# Tuning a helical minibinder against a bacterial ArsR-type protein

The starting design was a 65-residue minibinder that laid two helices against a bacterial protein with an ArsR-type helix-turn-helix domain. All structures and binding effects here were computed, not measured.

Target: MPHYNLPHNHGQKMASVLEKMPTGEDFQSVAEIFSGLGDSSRLRILWLLCHCEECTYNIAAAFGMSNPAASHHLRILKNSGLITSRRSGKEVYYTLADTPEARLLHKAVDSLFHITCPKE

Starting binder: NERRRRRRAQAILEQLQEQLERRIERVRRRLKTGDVSEDTREMLEKQLETFEEILADIRAVRARQ

The binder's first helix ran past target residues Asn79 to Leu82, Glu101 and Leu105, then Ile33 to Gly36. Its second helix followed the target from Pro100 to Ile115, making mostly hydrophobic contacts. Each mutant was built on the current lead, initially this design, and compared with it.

Mutant 1. The changes were p.Ala9Ile, p.Leu13Glu, p.Leu20Gly and p.Glu53Leu. Ala9 had shared a backbone hydrogen bond with target Ser80 and touched Glu101, while Leu13 met target Glu101 and Leu105. Leu20 grazed target Ile33, and Glu53 had no steady partner. The mutant was flagged as probably far looser, with no reliable placement. Crowding at position 9, charge repulsion at 13 or a helix-weakening glycine could each have contributed.

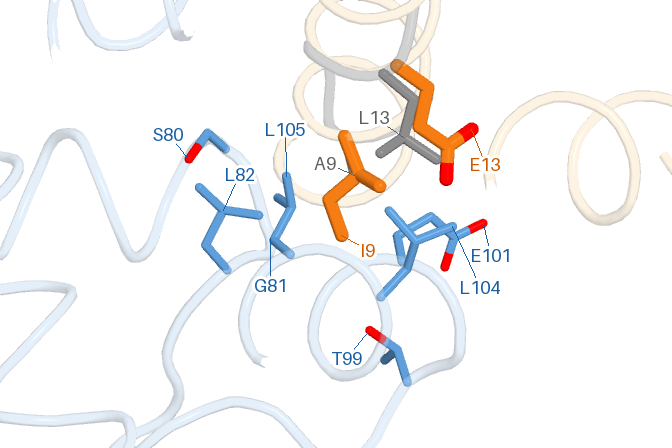
Changes p.Ala9Ile and p.Leu13Glu overlaid on the earlier pose near target Ser80, Glu101 and Leu105, with old side chains gray, new ones orange and target residues blue. The close-ups each come from a single predicted structure, whose polar contacts are dashed; some don't hold up in repeat predictions, and the text doesn't count them.

Mutant 2. This paired p.Arg8Lys with p.Gln19His. Arg8 had hydrogen-bonded to the backbone of target Asn79 and touched Ser80, while Gln19 lay against target Ile33 and Ser35. Predicted binding decreased. Lys8 kept only Ser80. His19 kept Ile33 and traded Ser35 for a hydrogen bond to the target's Glu32 backbone, apparently too little to offset the pair's losses.

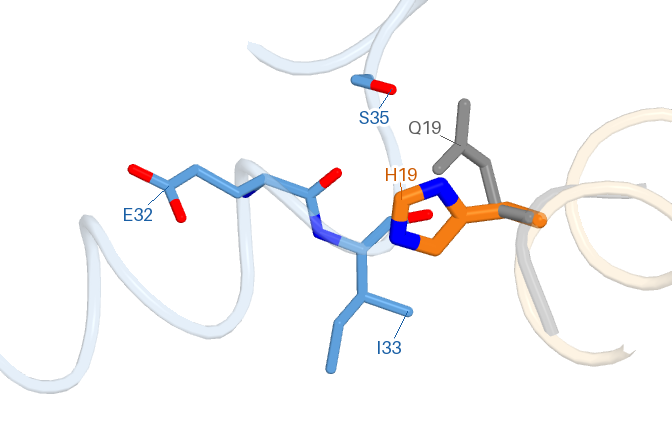
Change p.Gln19His beside target Glu32, Ile33 and Ser35.

Mutant 3. Next came p.Arg6Glu, p.Gln10Met, p.Lys46Leu and p.Glu53Tyr. Arg6 had brushed target Glu101, Gln10 had hydrogen-bonded to it, Lys46 had touched target Ile115, and Glu53 had no regular contact. Binding afterward was predicted to be much weaker, and the pose was uncertain. Placing an acid near Glu101 while removing its hydrogen-bond partner may have hurt.

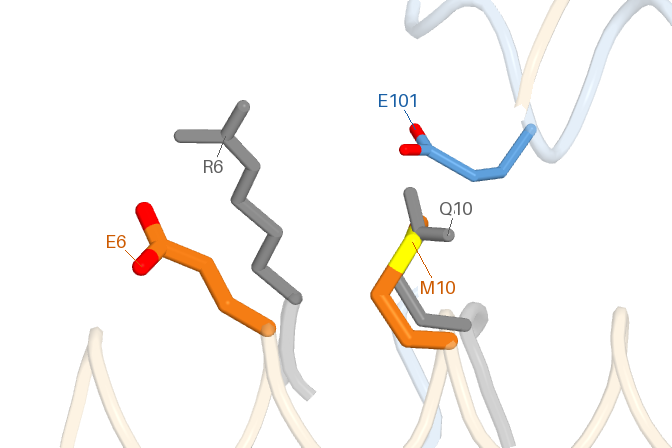
Changes p.Arg6Glu and p.Gln10Met overlaid on the earlier pose near target Glu101.

Mutant 4. Two arginines were replaced through p.Arg8Leu and p.Arg23Tyr. Arg8 had engaged target Asn79 and Ser80, and Arg23 had rested on target Ile33. The variant lost much of its predicted affinity and had no dependable pose. Both sites may prefer long, flexible, polar side chains.

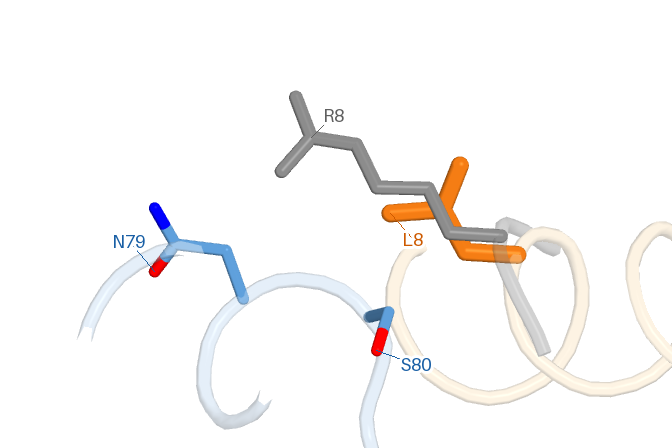
Change p.Arg8Leu beside target Asn79 and Ser80.

Mutant 5. The changes were p.Ile12Leu and p.Ile54Val. Ile12 had sat against target Leu82, and Ile54 against target Ala108 and Leu112. The pair was flagged as probably far looser, with no convincing placement. Both swaps preserved hydrophobicity, which suggests that exact shape mattered at one or both sites.

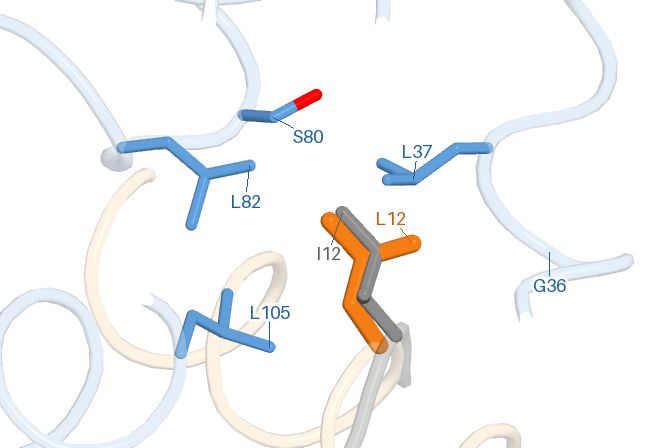
Change p.Ile12Leu among target Leu37, Leu82 and Leu105.

Mutant 6. The lone change was p.Arg5Gln, where arginine had leaned on target Asn79 and Gly81. Predicted binding increased, making this the current lead. Gln5 kept Gly81 and hydrogen-bonded to the backbone of target Lys78, while binder Leu20 settled onto target Ile33. A shorter, neutral amide probably suited the exposed backbone there.

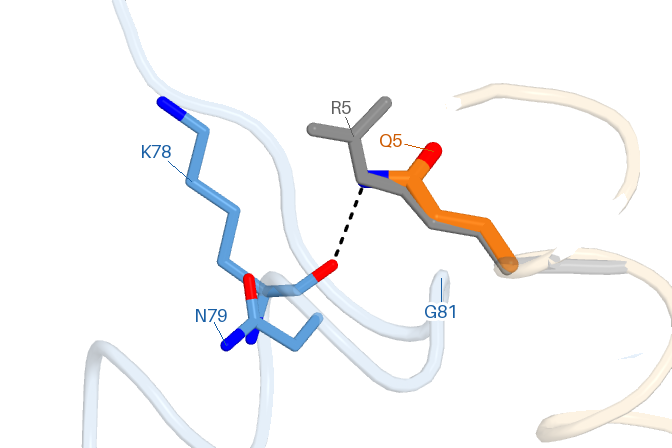
Change p.Arg5Gln beside target Lys78, Asn79 and Gly81.

Mutant 7. This combined p.Thr50Val and p.Phe51Tyr. Thr50 had contacted target Ser111 and Ile115, and Phe51 target Leu112 and Ile115. Modelled binding was stronger, and both changes were carried forward. Val50 kept both partners, Tyr51 kept only Leu112, and binder Ile12 gained target Leu37. Replacing threonine's hydroxyl with a methyl plausibly suited Ile115, though neither change was tested alone.

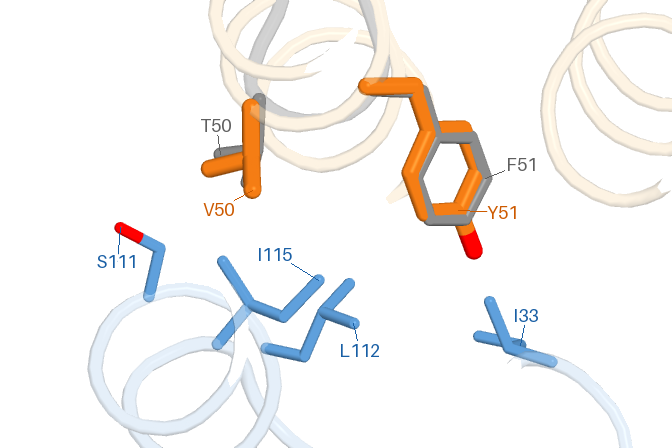
Changes p.Thr50Val and p.Phe51Tyr near target Ser111, Leu112 and Ile115.

Mutant 8. The changes were p.Gln10Asn, p.Leu16Ser, p.Lys46Val and p.Tyr51Val. Gln10 had hydrogen-bonded to target Glu101, Leu16 had nestled against target Ile33 and Phe34, and Lys46 and Tyr51 had touched target Ile115 and Leu112, respectively. Computed affinity fell sharply, and no trustworthy pose emerged. Every side chain shrank, probably leaving gaps along both helices.

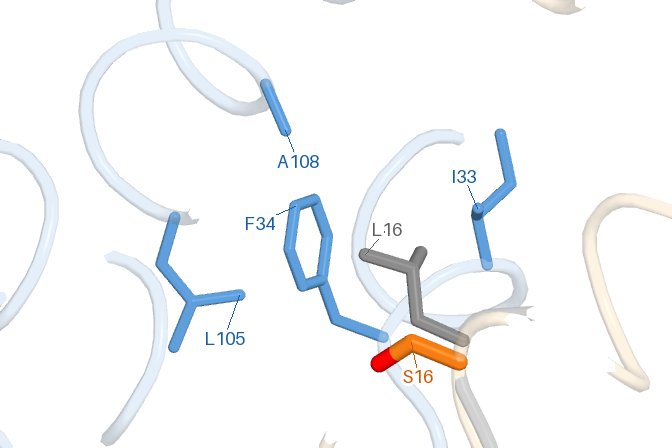
Change p.Leu16Ser overlaid on the earlier pose near target Ile33 and Phe34.

Mutant 9. Here p.Ala9Lys joined p.Leu16Ala. Ala9 had sat against target Glu101, and Leu16 against target Ile33 and Phe34. The mutant was flagged as probably much looser and could not be placed reliably. Lysine might attract Glu101 but may not have fitted, while alanine likely left the hydrophobic patch underfilled.

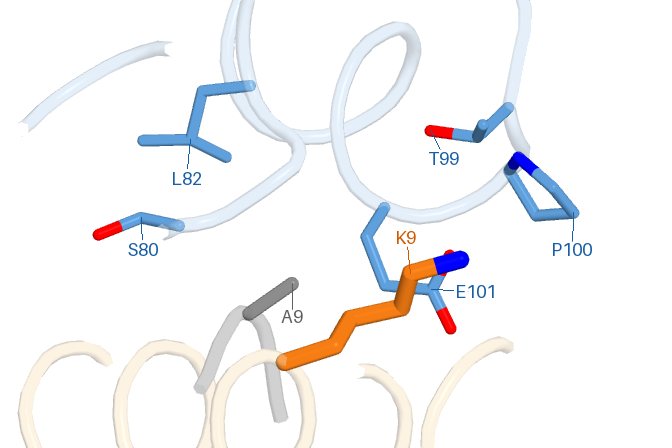
Change p.Ala9Lys overlaid on the earlier pose near target Ser80, Leu82 and Glu101.

Mutant 10. The pair was p.Gln47Ser and p.Val50Tyr. Both old residues had touched target Ile115, and Val50 also met target Ser111. Predicted binding showed a large decrease. Ser47 hardly reached Ile115, while Tyr50 touched it and hydrogen-bonded to target His114. Binder Gln19 and Ile54 gained contacts, but Ile12 lost target Leu37 and Lys46 lost Ile115. The bulky ring may have shifted the binder, outweighing the new bonds.

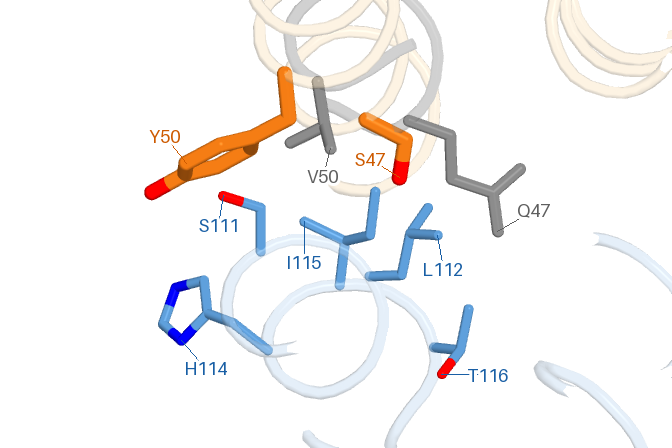
Changes p.Val50Tyr and p.Gln47Ser near target Ser111, His114 and Ile115.

Mutant 11. This brought p.Asn1Ser, p.Arg6Lys, p.Arg8Lys and p.Leu13Val. Asn1 had no steady partner, Arg6 had skimmed target Glu101, Arg8 had engaged target Asn79 and Ser80, and Leu13 had met target Glu101 and Leu105. Binding was predicted to be stronger, and all four entered the current lead. Ser1 stayed free, Lys8 again kept only Ser80, and Val13 retained both partners. Lys6 formed a salt bridge with Glu101, whose hydrogen bond passed from binder Gln10 to Gln65. Binder Asp57 shifted its packing from target Leu104 to Lys107. Better pairing around Glu101 may explain the gain, but no change was isolated.

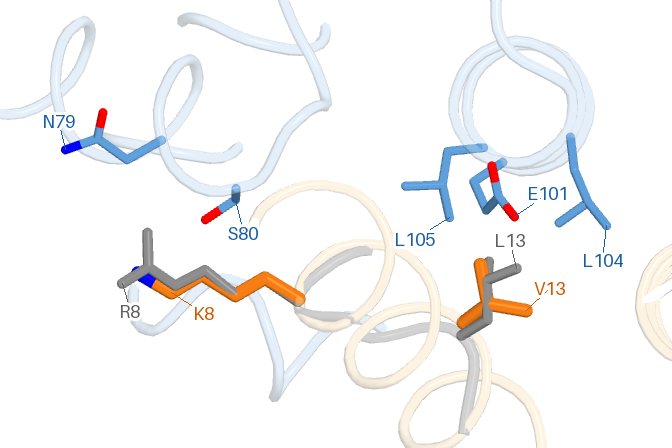
Changes p.Leu13Val and p.Arg8Lys near target Asn79, Ser80, Glu101 and Leu105.

Mutant 12. The changes were p.Glu53Ile and p.Asp57Gly. Glu53 had only grazed target Lys107, whereas Asp57 had formed a salt bridge with it. The variant lost considerable predicted affinity, and its placement was uncertain. Removing both acids probably left Lys107 unpaired, and glycine may have loosened the helix.

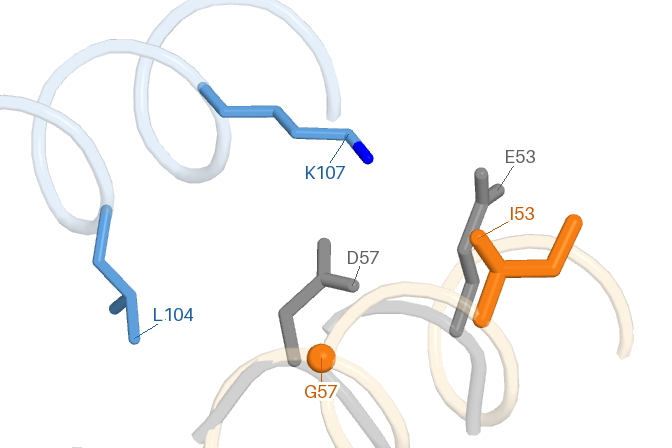
Changes p.Asp57Gly and p.Glu53Ile overlaid on the earlier pose near target Leu104 and Lys107.

Mutant 13. This combined p.Ile12Asp, p.Leu16Ala, p.Gln47Ile and p.Glu53Ala. Ile12 had contacted target Leu37 and Leu82, and Leu16 target Ile33 and Phe34. Gln47 had touched target Ile115, and Glu53 had skimmed target Lys107. It was flagged as probably far looser, without a credible pose. Burying an acid among leucines while shrinking position 16 was likely costly.

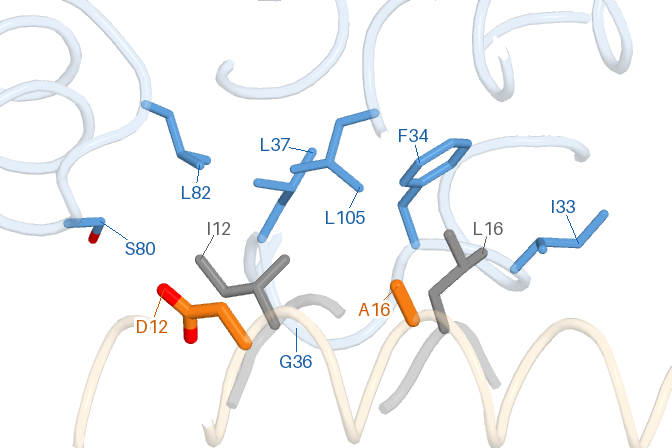
Changes p.Ile12Asp and p.Leu16Ala overlaid on the earlier pose near target Ile33, Phe34, Leu37 and Leu82.

Mutant 14. The changes were p.Ile12Leu, p.Gln15Arg, p.Val50Met and p.Gln65Glu. Ile12 had met target Leu37 and Leu82, and Val50 target Ser111 and Ile115. Gln15 and Gln65 had hydrogen-bonded to the target's Gly36 backbone and Glu101, respectively. Computed binding decreased steeply, leaving no reliable pose. Leucine at 12 was again a suspect, though Glu65 could also have repelled Glu101.

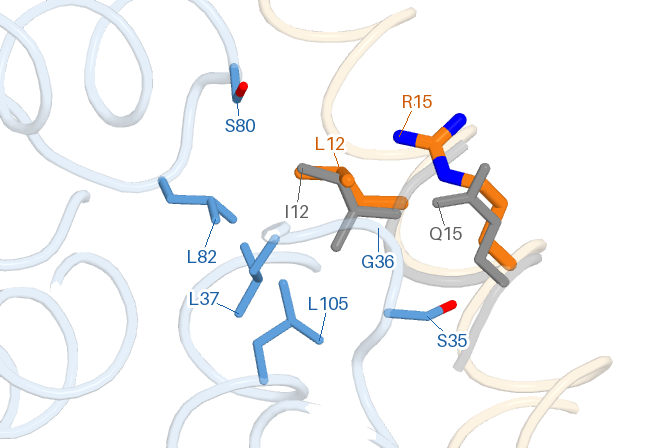
Changes p.Ile12Leu and p.Gln15Arg near target Gly36, Leu37 and Leu82.

Mutant 15. The only change was p.Leu16Tyr, at the residue that had lain against target Ile33 and Phe34. Predicted binding was far weaker, with no settled placement. This isolated position 16 as sensitive, probably because a large ring with a hydroxyl did not fit its hydrophobic pocket.

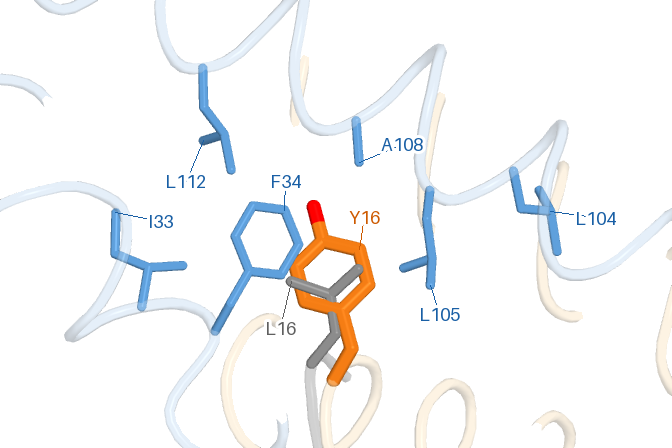
Change p.Leu16Tyr among target Ile33, Phe34, Leu105 and Ala108.

Mutant 16. The single change p.Glu53Gly replaced a residue that had just brushed target Lys107. The variant roughly kept its predicted affinity and was not carried forward. Gly53 had no steady contact, binder Gln19 gained target Ser35, and Lys6 packed less against target Glu101. Glu53 thus seemed dispensable, pointing toward Asp57 as the more important loss in mutant 12.

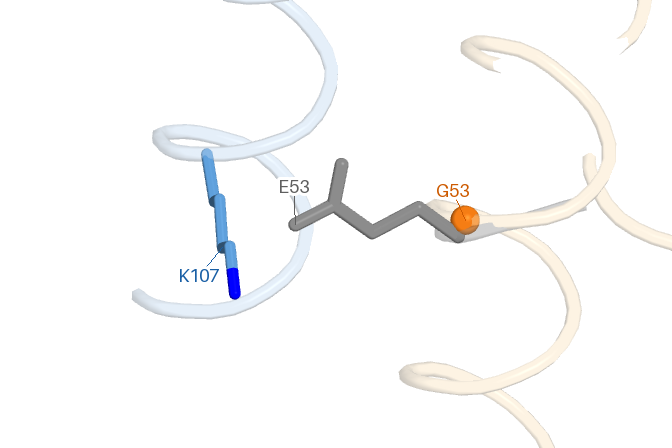
Change p.Glu53Gly near target Lys107.

Mutant 17. The changes were p.Lys6Glu, p.Leu16Met, p.Ile54Ala and p.Val61Ile. Lys6 had formed a salt bridge with target Glu101, and Leu16 had met target Ile33 and Phe34. Ile54 had covered target Ala108 and Leu112, and Val61 target Leu104. The mutant was flagged as probably much looser, with no dependable pose. Charge reversal beside Glu101 and disturbed hydrophobic packing were both plausible causes.

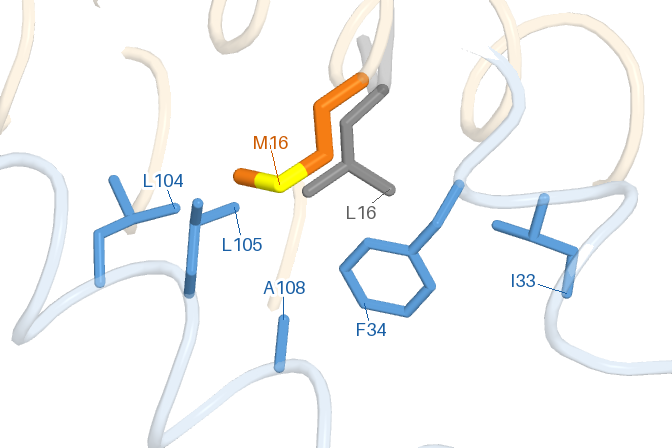
Change p.Leu16Met overlaid on the earlier pose near target Ile33, Phe34 and Leu105.

The best design overall was mutant 11, carrying p.Asn1Ser, p.Arg5Gln, p.Arg6Lys, p.Arg8Lys, p.Leu13Val, p.Thr50Val and p.Phe51Tyr. It was predicted to bind far better than the start, through a confidently modelled interface.

Final binder: SERRQKRKAQAIVEQLQEQLERRIERVRRRLKTGDVSEDTREMLEKQLEVYEEILADIRAVRARQ

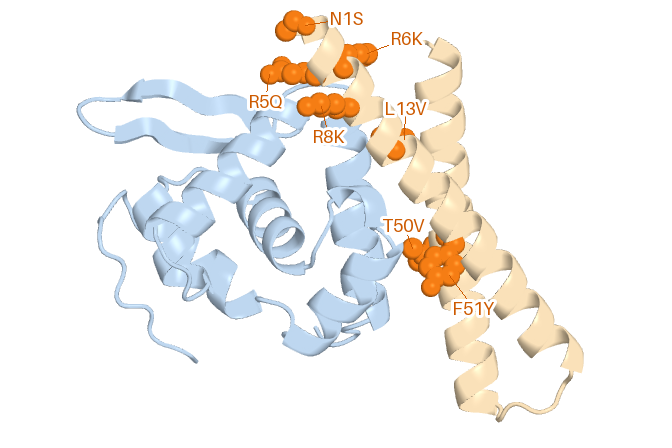
The final complex, with the target pale blue, the binder pale orange and side chains differing from the start as orange spheres.

The predictions favored a closely fitted hydrophobic center. On the first helix, that meant Leu16 against target Ile33 and Phe34, Ile12 against target Leu37 and Leu82, and Val13 against target Leu105, with a small alanine at 9. On the second, Val50, Tyr51, Ile54, Ile58 and Val61 covered the target from Leu104 to Ile115.

Around that center, they favored matched polar partners: Gln5 and Gln15 for the target backbone at Lys78 and Gly36, Lys6 and Gln65 for target Glu101, Arg23 for target Glu32, and Asp57 for target Lys107. Position 53 appeared to contribute little.

The predictions argued against acids near target Glu101, replacing Leu16, reshaping Ile12 or Ile54, and adding bulk at binder positions 9 or 50. Of these warnings, only tyrosine at 16 was tested alone, and the rest were inferred from combined changes.